Q: The target is gluconokinase from Elliptochloris bilobata, possibly a single domain of it, and the binder is a 64-residue minibinder. Every structure and binding outcome discussed here is computed, not measured in a laboratory.
Target sequence: MLLHADPAVIVVGGVSGCGKSTVGRLLATKLRGTFYEGDEYHPPANIAKLRRGVPLTDEDRRPWLLSLQAVADNHARGAAKGKAVIACSALKRGYRRVLRGTHPPNRIAIVMLLPTNEAVQERVHARAQQGCHFMPPALLADQLATLELPPAPHDFFYGLPGAAGDRSPQENVCSILTLLARPPVQYEVF
Starting binder sequence: QTILELIIEFHEHQLKMARLFGELEANGASPEELKAFYRRMRRESARYRRRIRRARRREARRRR

Modelled complex:
Amino acid sequence: MLLHADPAVIVVGGVSGCGKSTVGRLLATKLRGTFYEGDEYHPPANIAKLRRGVPLTDEDRRPWLLSLQAVADNHARGAAKGKAVIACSALKRGYRRVLRGTHPPNRIAIVMLLPTNEAVQERVHARAQQGCHFMPPALLADQLATLELPPAPHDFFYGLPGAAGDRSPQENVCSILTLLARPPVQYEVF
Amino acid sequence: QTILELIIEFHEHQLKMARLFGELEANGASPEELKAFYRRMRRESARYRRRIRRARRREARRRR
């Protein structure tokens, strides 16, 4: 499928456990691009806070977001070959602006995966029992409280079926590609 | 109402607002109408966030 907007970079965002990494890896494969796991770009101090269950501040996130912006910028400028897909929670509008830098939405596209309320409730209970992620339920609640769903014209929002299995990762990739194939629209900065 | 229940209520509100914004955009709402709706979304989200902060401070005091 050819993307109508043809972005060099796609950020797949959303709260922990919404499938960002799984969807992002599949999308990168489909686009024959490079997948970047945003969590790998955290400085060690951030990782230590997350393991203790302490929420990150905006100040904690700044160096992390700047590292990811540099990756995105390299692809958007053509300095790095091929397309990039970056998994990054990108919960606030200000974080998404940092990631995009000076590039327009049709060059660095951001797609937010939105869990249903049912999926949130299931993930809170399931994560407490499974322990396979290092993100305790209190941090998921904090991410939901932090999440800014701005109706910015250049930010795409997409509801993710919950853990109940309403939508597969492949269905989500197809939906993202369909979204990005739509004709370009004029964007204003709010 | 627990802090978690309040956060889930906030998430439900955000999903509803995102759907309504999408409907306005699909129906050809002007940039000015979209900006006005976005400002409303921000005000309502700020109210929820203040409620959550207050609830967290009350719970922190009880744990001392």
The first candidate carries four mutations: L4I, F10V and E25K in helix 1, and Y38R in helix 2. In the starting design, L4 lightly touches the target's V124 and A141, F10 packs against A145, E25 has no lasting contact, and Y38 packs against P151 and F190. Can this variant out-bind the starting design?

A: No, it is predicted to fall far short, so the starting design remains the working design. The model no longer places the binder reliably, so there are no new contacts to read. A plausible reason is lost greasy surface: V10 is smaller than F10, and R38 swaps an aromatic ring for a charge. The four mutations arrive together, though, so none can be blamed alone.

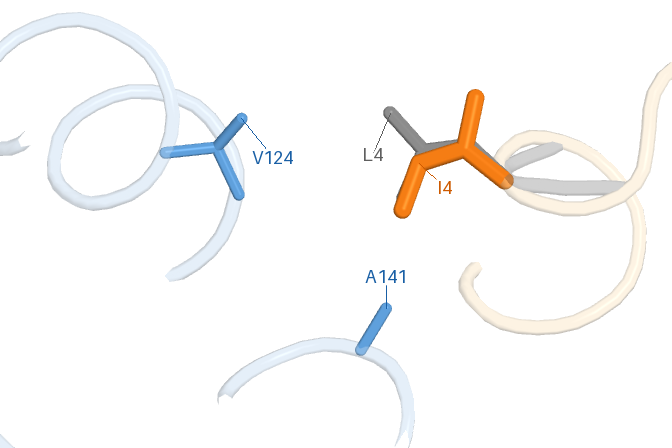
Close-up of L4I, the variant laid onto the earlier design's pose, with the old side chain in gray, the new one in orange and the target's V124 and A141 in blue. Dashes in these pictures mark polar contacts in a single prediction; the description keeps to bonds found in a majority of the models.

Q: Next is a single mutation, F10L, in helix 1. F10 rests against the target's A145. How does the F10L variant compare with the working design in predicted affinity?

A: It is expected to match it closely, and F10 stays. L10 still packs against the target's A145, and the binder's Q14 picks up a hydrogen bond to the backbone of L149. Probably the small alanine asks only for a hydrophobic neighbor here, and leucine serves about as well as phenylalanine.

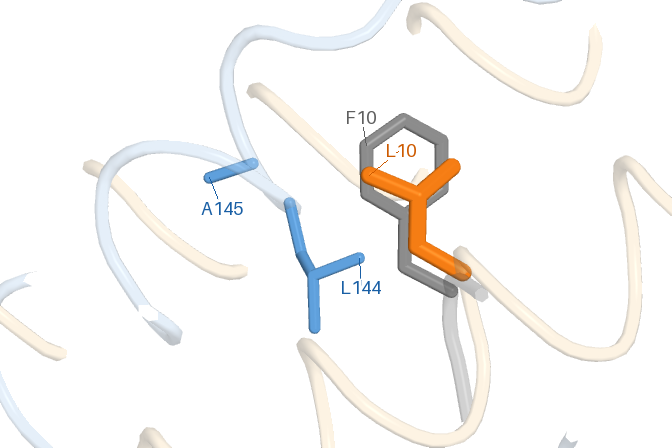
Close-up of F10L, with the target's L144 and A145.

Q: Now helix 2, near its C-terminal end: R56F. R56 forms a salt bridge with the target's D142. For this variant, which way does predicted binding move?

A: Downward: binding is predicted to deteriorate, and R56 is kept. The model finds no dependable placement for the variant, so F56 has no contacts to describe. The likely reason is charge: phenylalanine cannot pair with the acidic D142 as arginine does.

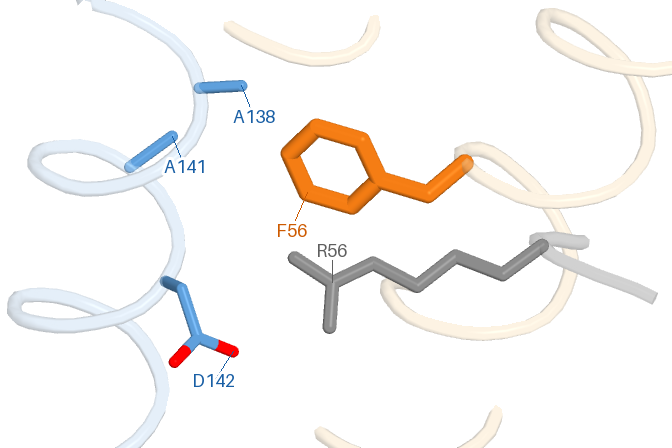
Close-up of R56F, with the target's A138, A141 and D142.

Q: The next candidate is I8F, in helix 1. I8 packs against the target's Q121 and little else. Can the I8F variant out-bind the working design?

A: Yes, by prediction it can, and I8F is carried forward. F8 packs against the target's N117, V120, Q121 and L144, and its own backbone hydrogen-bonds to N117. There is a small cost nearby, as the binder's H11 no longer packs on P115 and E12 no longer packs on N117. The larger aromatic side chain probably covers more of this mostly hydrophobic patch than isoleucine can.

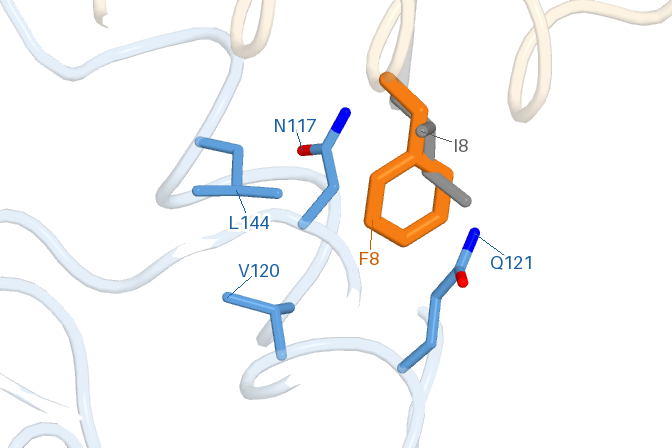
Close-up of I8F, with the target's N117, V120, Q121 and L144.

Q: With F8 in place, three mutations come together: A18L in helix 1, and M41E and R42H in helix 2. A18 has no lasting contact, M41 grazes the target's L149, and R42 sits near R93, a like charge. How does this variant compare with the working design in affinity?

A: The prediction is a close match, so none of the three is adopted. L18 now packs against the target's L149 and P150, E41 packs against L149, and H42 only brushes R93. The extra contacts bring no predicted gain, and the contacts don't show why. Since the mutations are tested as a group, one could be masking another.

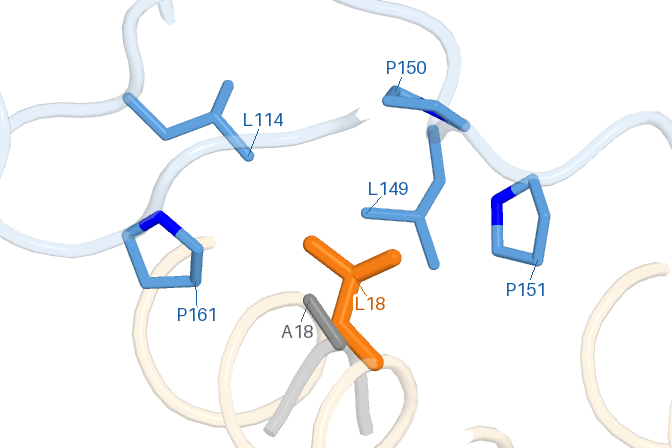
Close-up of A18L, with the target's L114, L149, P150, P151 and P161.

Q: Three more, all in helix 1: L4I, F10I and Q14E. L4 lightly touches the target's A141, and F10 does the same with L144 and A145. Q14 does more, with a hydrogen bond to the backbone of L147 and packing on L149. What direction does predicted binding take?

A: Sharply downward, so the working design is unchanged. The model gives no trustworthy placement for any of the three new side chains. One possible factor is that E14 brings a negative charge to a spot where neutral glutamine was bonding to the target's backbone. That remains a guess, because L4I and F10I change at the same time.

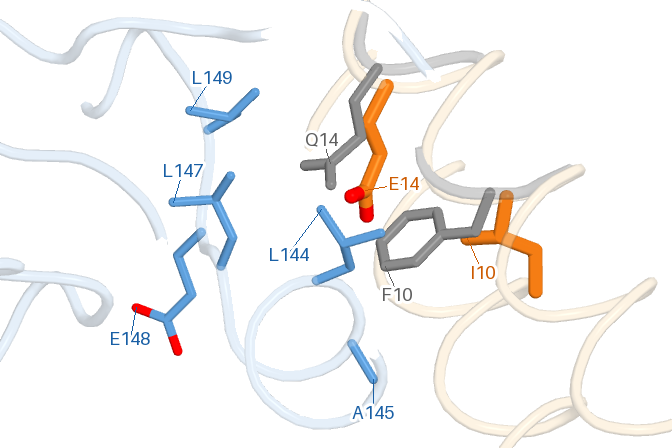
Close-up of Q14E and F10I, the variant laid onto the earlier design's pose, with the target's L144, A145, L147, E148 and L149.

Q: Helix 1 again: F8N, F10Y and E12T. F8 packs against the target's N117, V120, Q121 and L144, with its backbone bonded to N117. F10 lightly touches L144 and A145, and E12 hydrogen-bonds to N117. Can this variant out-bind the working design?

A: No, it is predicted to fall short, and F8, F10 and E12 all stay. N8 merely grazes the target's N117 and Q121. Y10 gains a hydrogen bond to the backbone of L147, while T12 keeps the bond to N117 and packs on it. In helix 2, R42 now packs on F190 and R49 on E148, but R49 loses its bond to the backbone of L147. The likeliest weakness is N8, a small polar side chain replacing a large hydrophobic one, though the trio isn't separated.

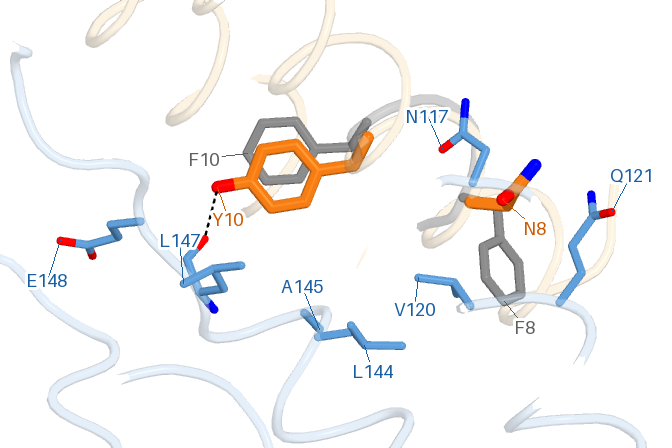
Close-up of F8N and F10Y, with the target's N117, V120, Q121, L144, A145, L147 and E148.

Q: A single mutation next, H11Y, in the middle of the helix 1 contact surface. H11 hydrogen-bonds to the backbone of the target's P115 and packs against N117 and L144. How does the H11Y variant compare in predicted affinity?

A: It is predicted to outperform the working design, so Y11 is carried forward. Y11 keeps the hydrogen bond to the backbone of P115 and still packs on N117 and L144, while adding V120 and L147. The binder also shifts a little on the target. Tyrosine probably helps by joining a polar hydroxyl to a larger aromatic surface.

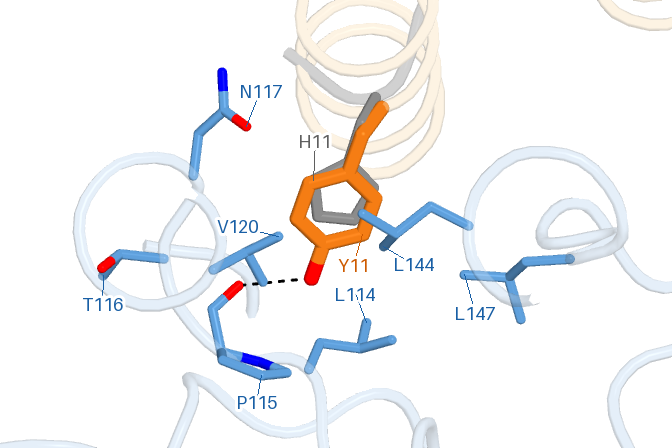
Close-up of H11Y, with the target's L114, P115, T116, N117, V120, L144 and L147.

Q: Then E5D, near the start of helix 1. E5 has no lasting contact with the target. Which way does predicted binding go?

A: No directional change is expected, and E5 stays. D5 has no lasting contact either, although the modelled pose moves somewhat. Both residues are acidic and neither engages the target, which fits the flat result.

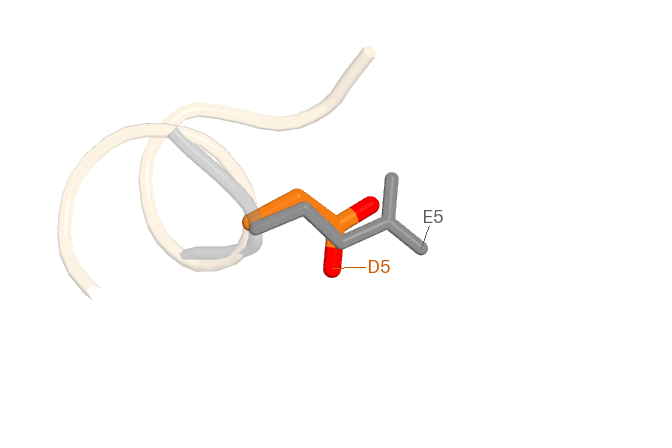
Close-up of E5D, where no target residue is close enough to be drawn.

Q: Now four at once: Q14K, F21Y and E25Q in helix 1, and K35Q in helix 2. Q14 hydrogen-bonds to the backbone of the target's L147 and L149 and packs on L149. F21 and K35 have no lasting contact, and E25 only grazes V185. Can this variant out-bind the working design?

A: Yes, it is predicted to, and all four mutations are carried forward. K14 hydrogen-bonds to the backbone of the target's L144, A145 and L147, and packs on L147 and L149. Y21 packs on P150 and P151, Q25 on Y187, and Q35 just touches P153. The pose shifts too, with the binder's Y11 now packing on P115 and Y38 on P153. The broader contact at K14 and Y21 may contribute, but nothing here isolates either one.

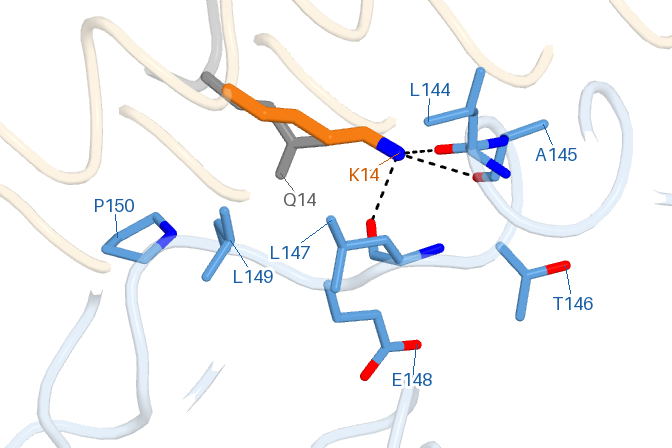
Close-up of Q14K, with the target's L144, A145, T146, L147, E148, L149 and P150.

Q: Back to position 11 with Y11R. Y11 hydrogen-bonds to the backbone of the target's P115 and packs on P115, N117, V120, L144 and L147. How does the Y11R variant compare in affinity?

A: It is predicted to fall short, so Y11 stays. R11 keeps the bond to the backbone of P115 and adds one to N117, but it packs only on N117 and L144. Elsewhere, the binder's L4 and F8 lose their packing on V124. The extra hydrogen bond apparently doesn't repay the lost hydrophobic contact.

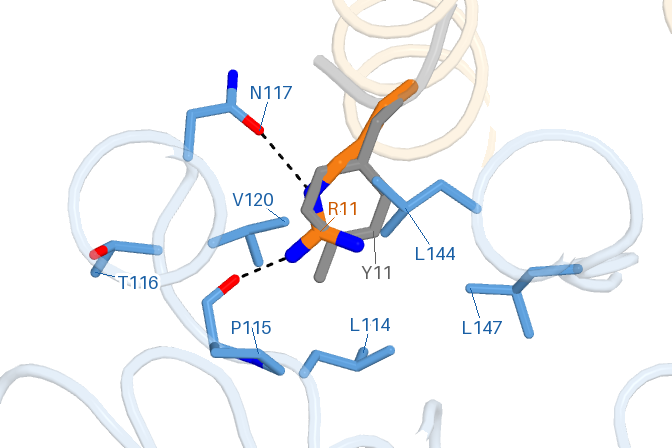
Close-up of Y11R, with the target's L114, P115, T116, N117, V120, L144 and L147.

Q: And Y11V, at the same position and with the same starting contacts? Which direction does predicted binding take?

A: Steeply downward, and Y11 stays again. V11 packs on the target's V120 and L144 but has no hydrogen bond to P115. The pose shifts: the binder's L4 trades V124 for A138, F8 gains A141, E12 bonds to Q121, and I7 loses L144 and A145. Valine is hydrophobic but small and has no polar group, so it probably gives up both halves of what tyrosine offers.

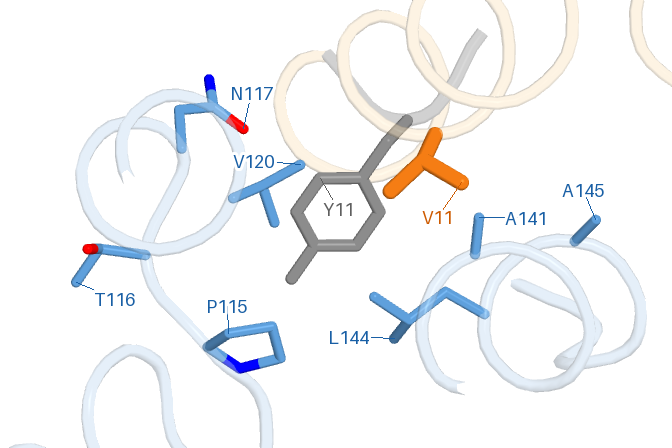
Close-up of Y11V, with the target's P115, T116, N117, V120, A141, L144 and A145.

Q: In helix 2, consider R49K. R49 hydrogen-bonds to the backbone of the target's A145 and L147. Can the R49K variant out-bind the working design?

A: No, the prediction is a tie, and R49 is kept. K49 loses both hydrogen bonds and only brushes the target's E148. The contacts alone would suggest a loss, so they don't explain the tie. The positive charge, at least, is preserved.

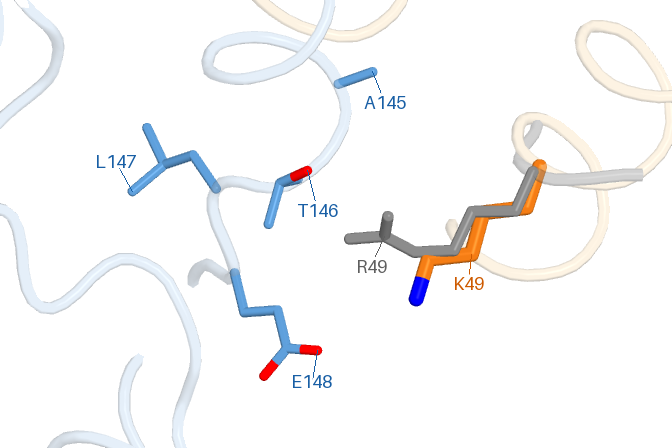
Close-up of R49K, with the target's A145, T146, L147 and E148.

Q: At the far end of helix 1 there is Q25M. Q25 packs on the target's Y187. How does this variant compare in predicted affinity?

A: It matches the working design closely, so Q25 stays. M25 packs on the target's Q186 instead of Y187. One neighboring contact replaces another, which may be why little changes.

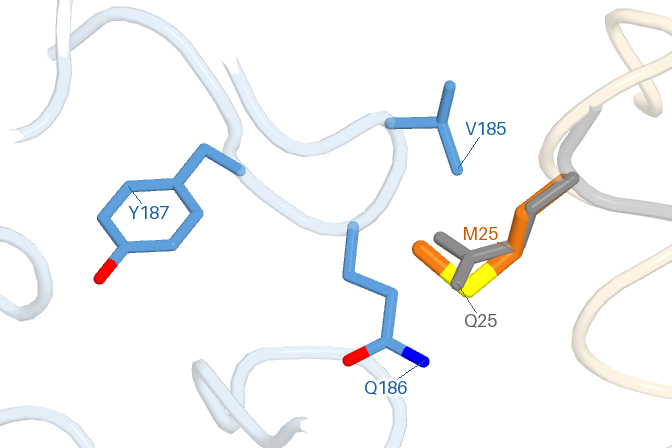
Close-up of Q25M, with the target's V185, Q186 and Y187.

Q: The next candidate combines E12Q and M17S in helix 1 with R39D in helix 2. E12 hydrogen-bonds to the target's N117 and packs on it, M17 packs on P150, and R39 has no lasting contact. Which way does predicted binding move?

A: Upward: binding is predicted to improve, and all three mutations are carried forward. Q12 keeps both the bond to N117 and the packing, S17 just touches P150, and D39 still contacts nothing steadily. Y11 loses its packing on P115. The contacts don't account for the gain, and the three mutations are not separated.

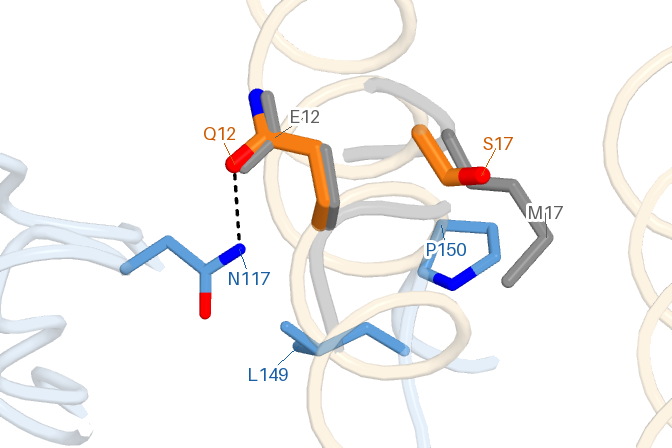
Close-up of E12Q and M17S, with the target's N117, L149 and P150.

Q: Which design stands best at the end, and how far has it come?

A: It is this last one, predicted to bind far better than the starting design. It carries I8F, H11Y, E12Q, Q14K, M17S, F21Y, E25Q, K35Q and R39D.
Final binder sequence: QTILELIFEFYQHKLKSARLYGELQANGASPEELQAFYDRMRRESARYRRRIRRARRREARRRR

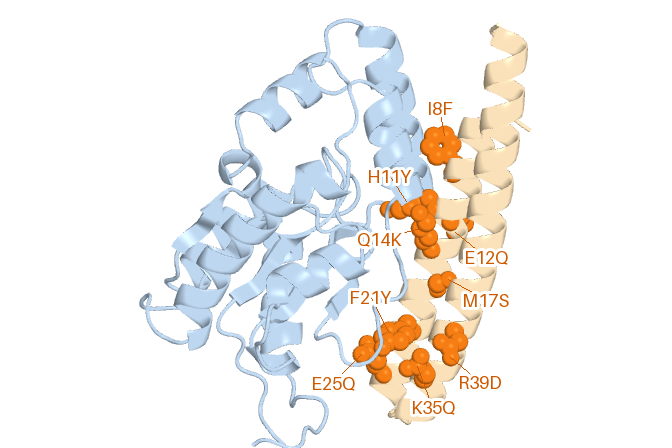
The whole final complex, with the target in pale blue, the binder in pale orange, and the side chains that differ from the start as orange spheres.

Q: So what does this target want from a binder?

A: The predictions favor a helix 1 that presents hydrophobic and aromatic side chains, with polar groups at chosen points. Position 8 favors a large aromatic: phenylalanine beats isoleucine against the target's N117, V120, Q121 and L144, and asparagine appears only in a weaker group. Position 11 is the clearest lesson. Tyrosine is favored over histidine, arginine and valine, which suggests that it pays to combine wide packing with the bond to the backbone of P115.

Position 10 accepts phenylalanine or leucine beside A145; valine, isoleucine and tyrosine appear only in losing groups, so their own effects are unknown. At position 12, glutamate, glutamine and threonine can all bond to N117. Position 14 suits lysine, which reaches the backbone of L144, A145 and L147, while glutamate there is suspect but untested alone. Y21 and Y38 lie along the proline-rich loop, a reasonable place for aromatics.

In helix 2, keep a positive charge at position 56 to face D142. Position 49 tolerates arginine or lysine, and positions 5 and 25 tolerate the single swaps tried. Above all, avoid shrinking the side chain at position 11 or trading away the charge at 56, and don't assume that an added contact means tighter predicted binding.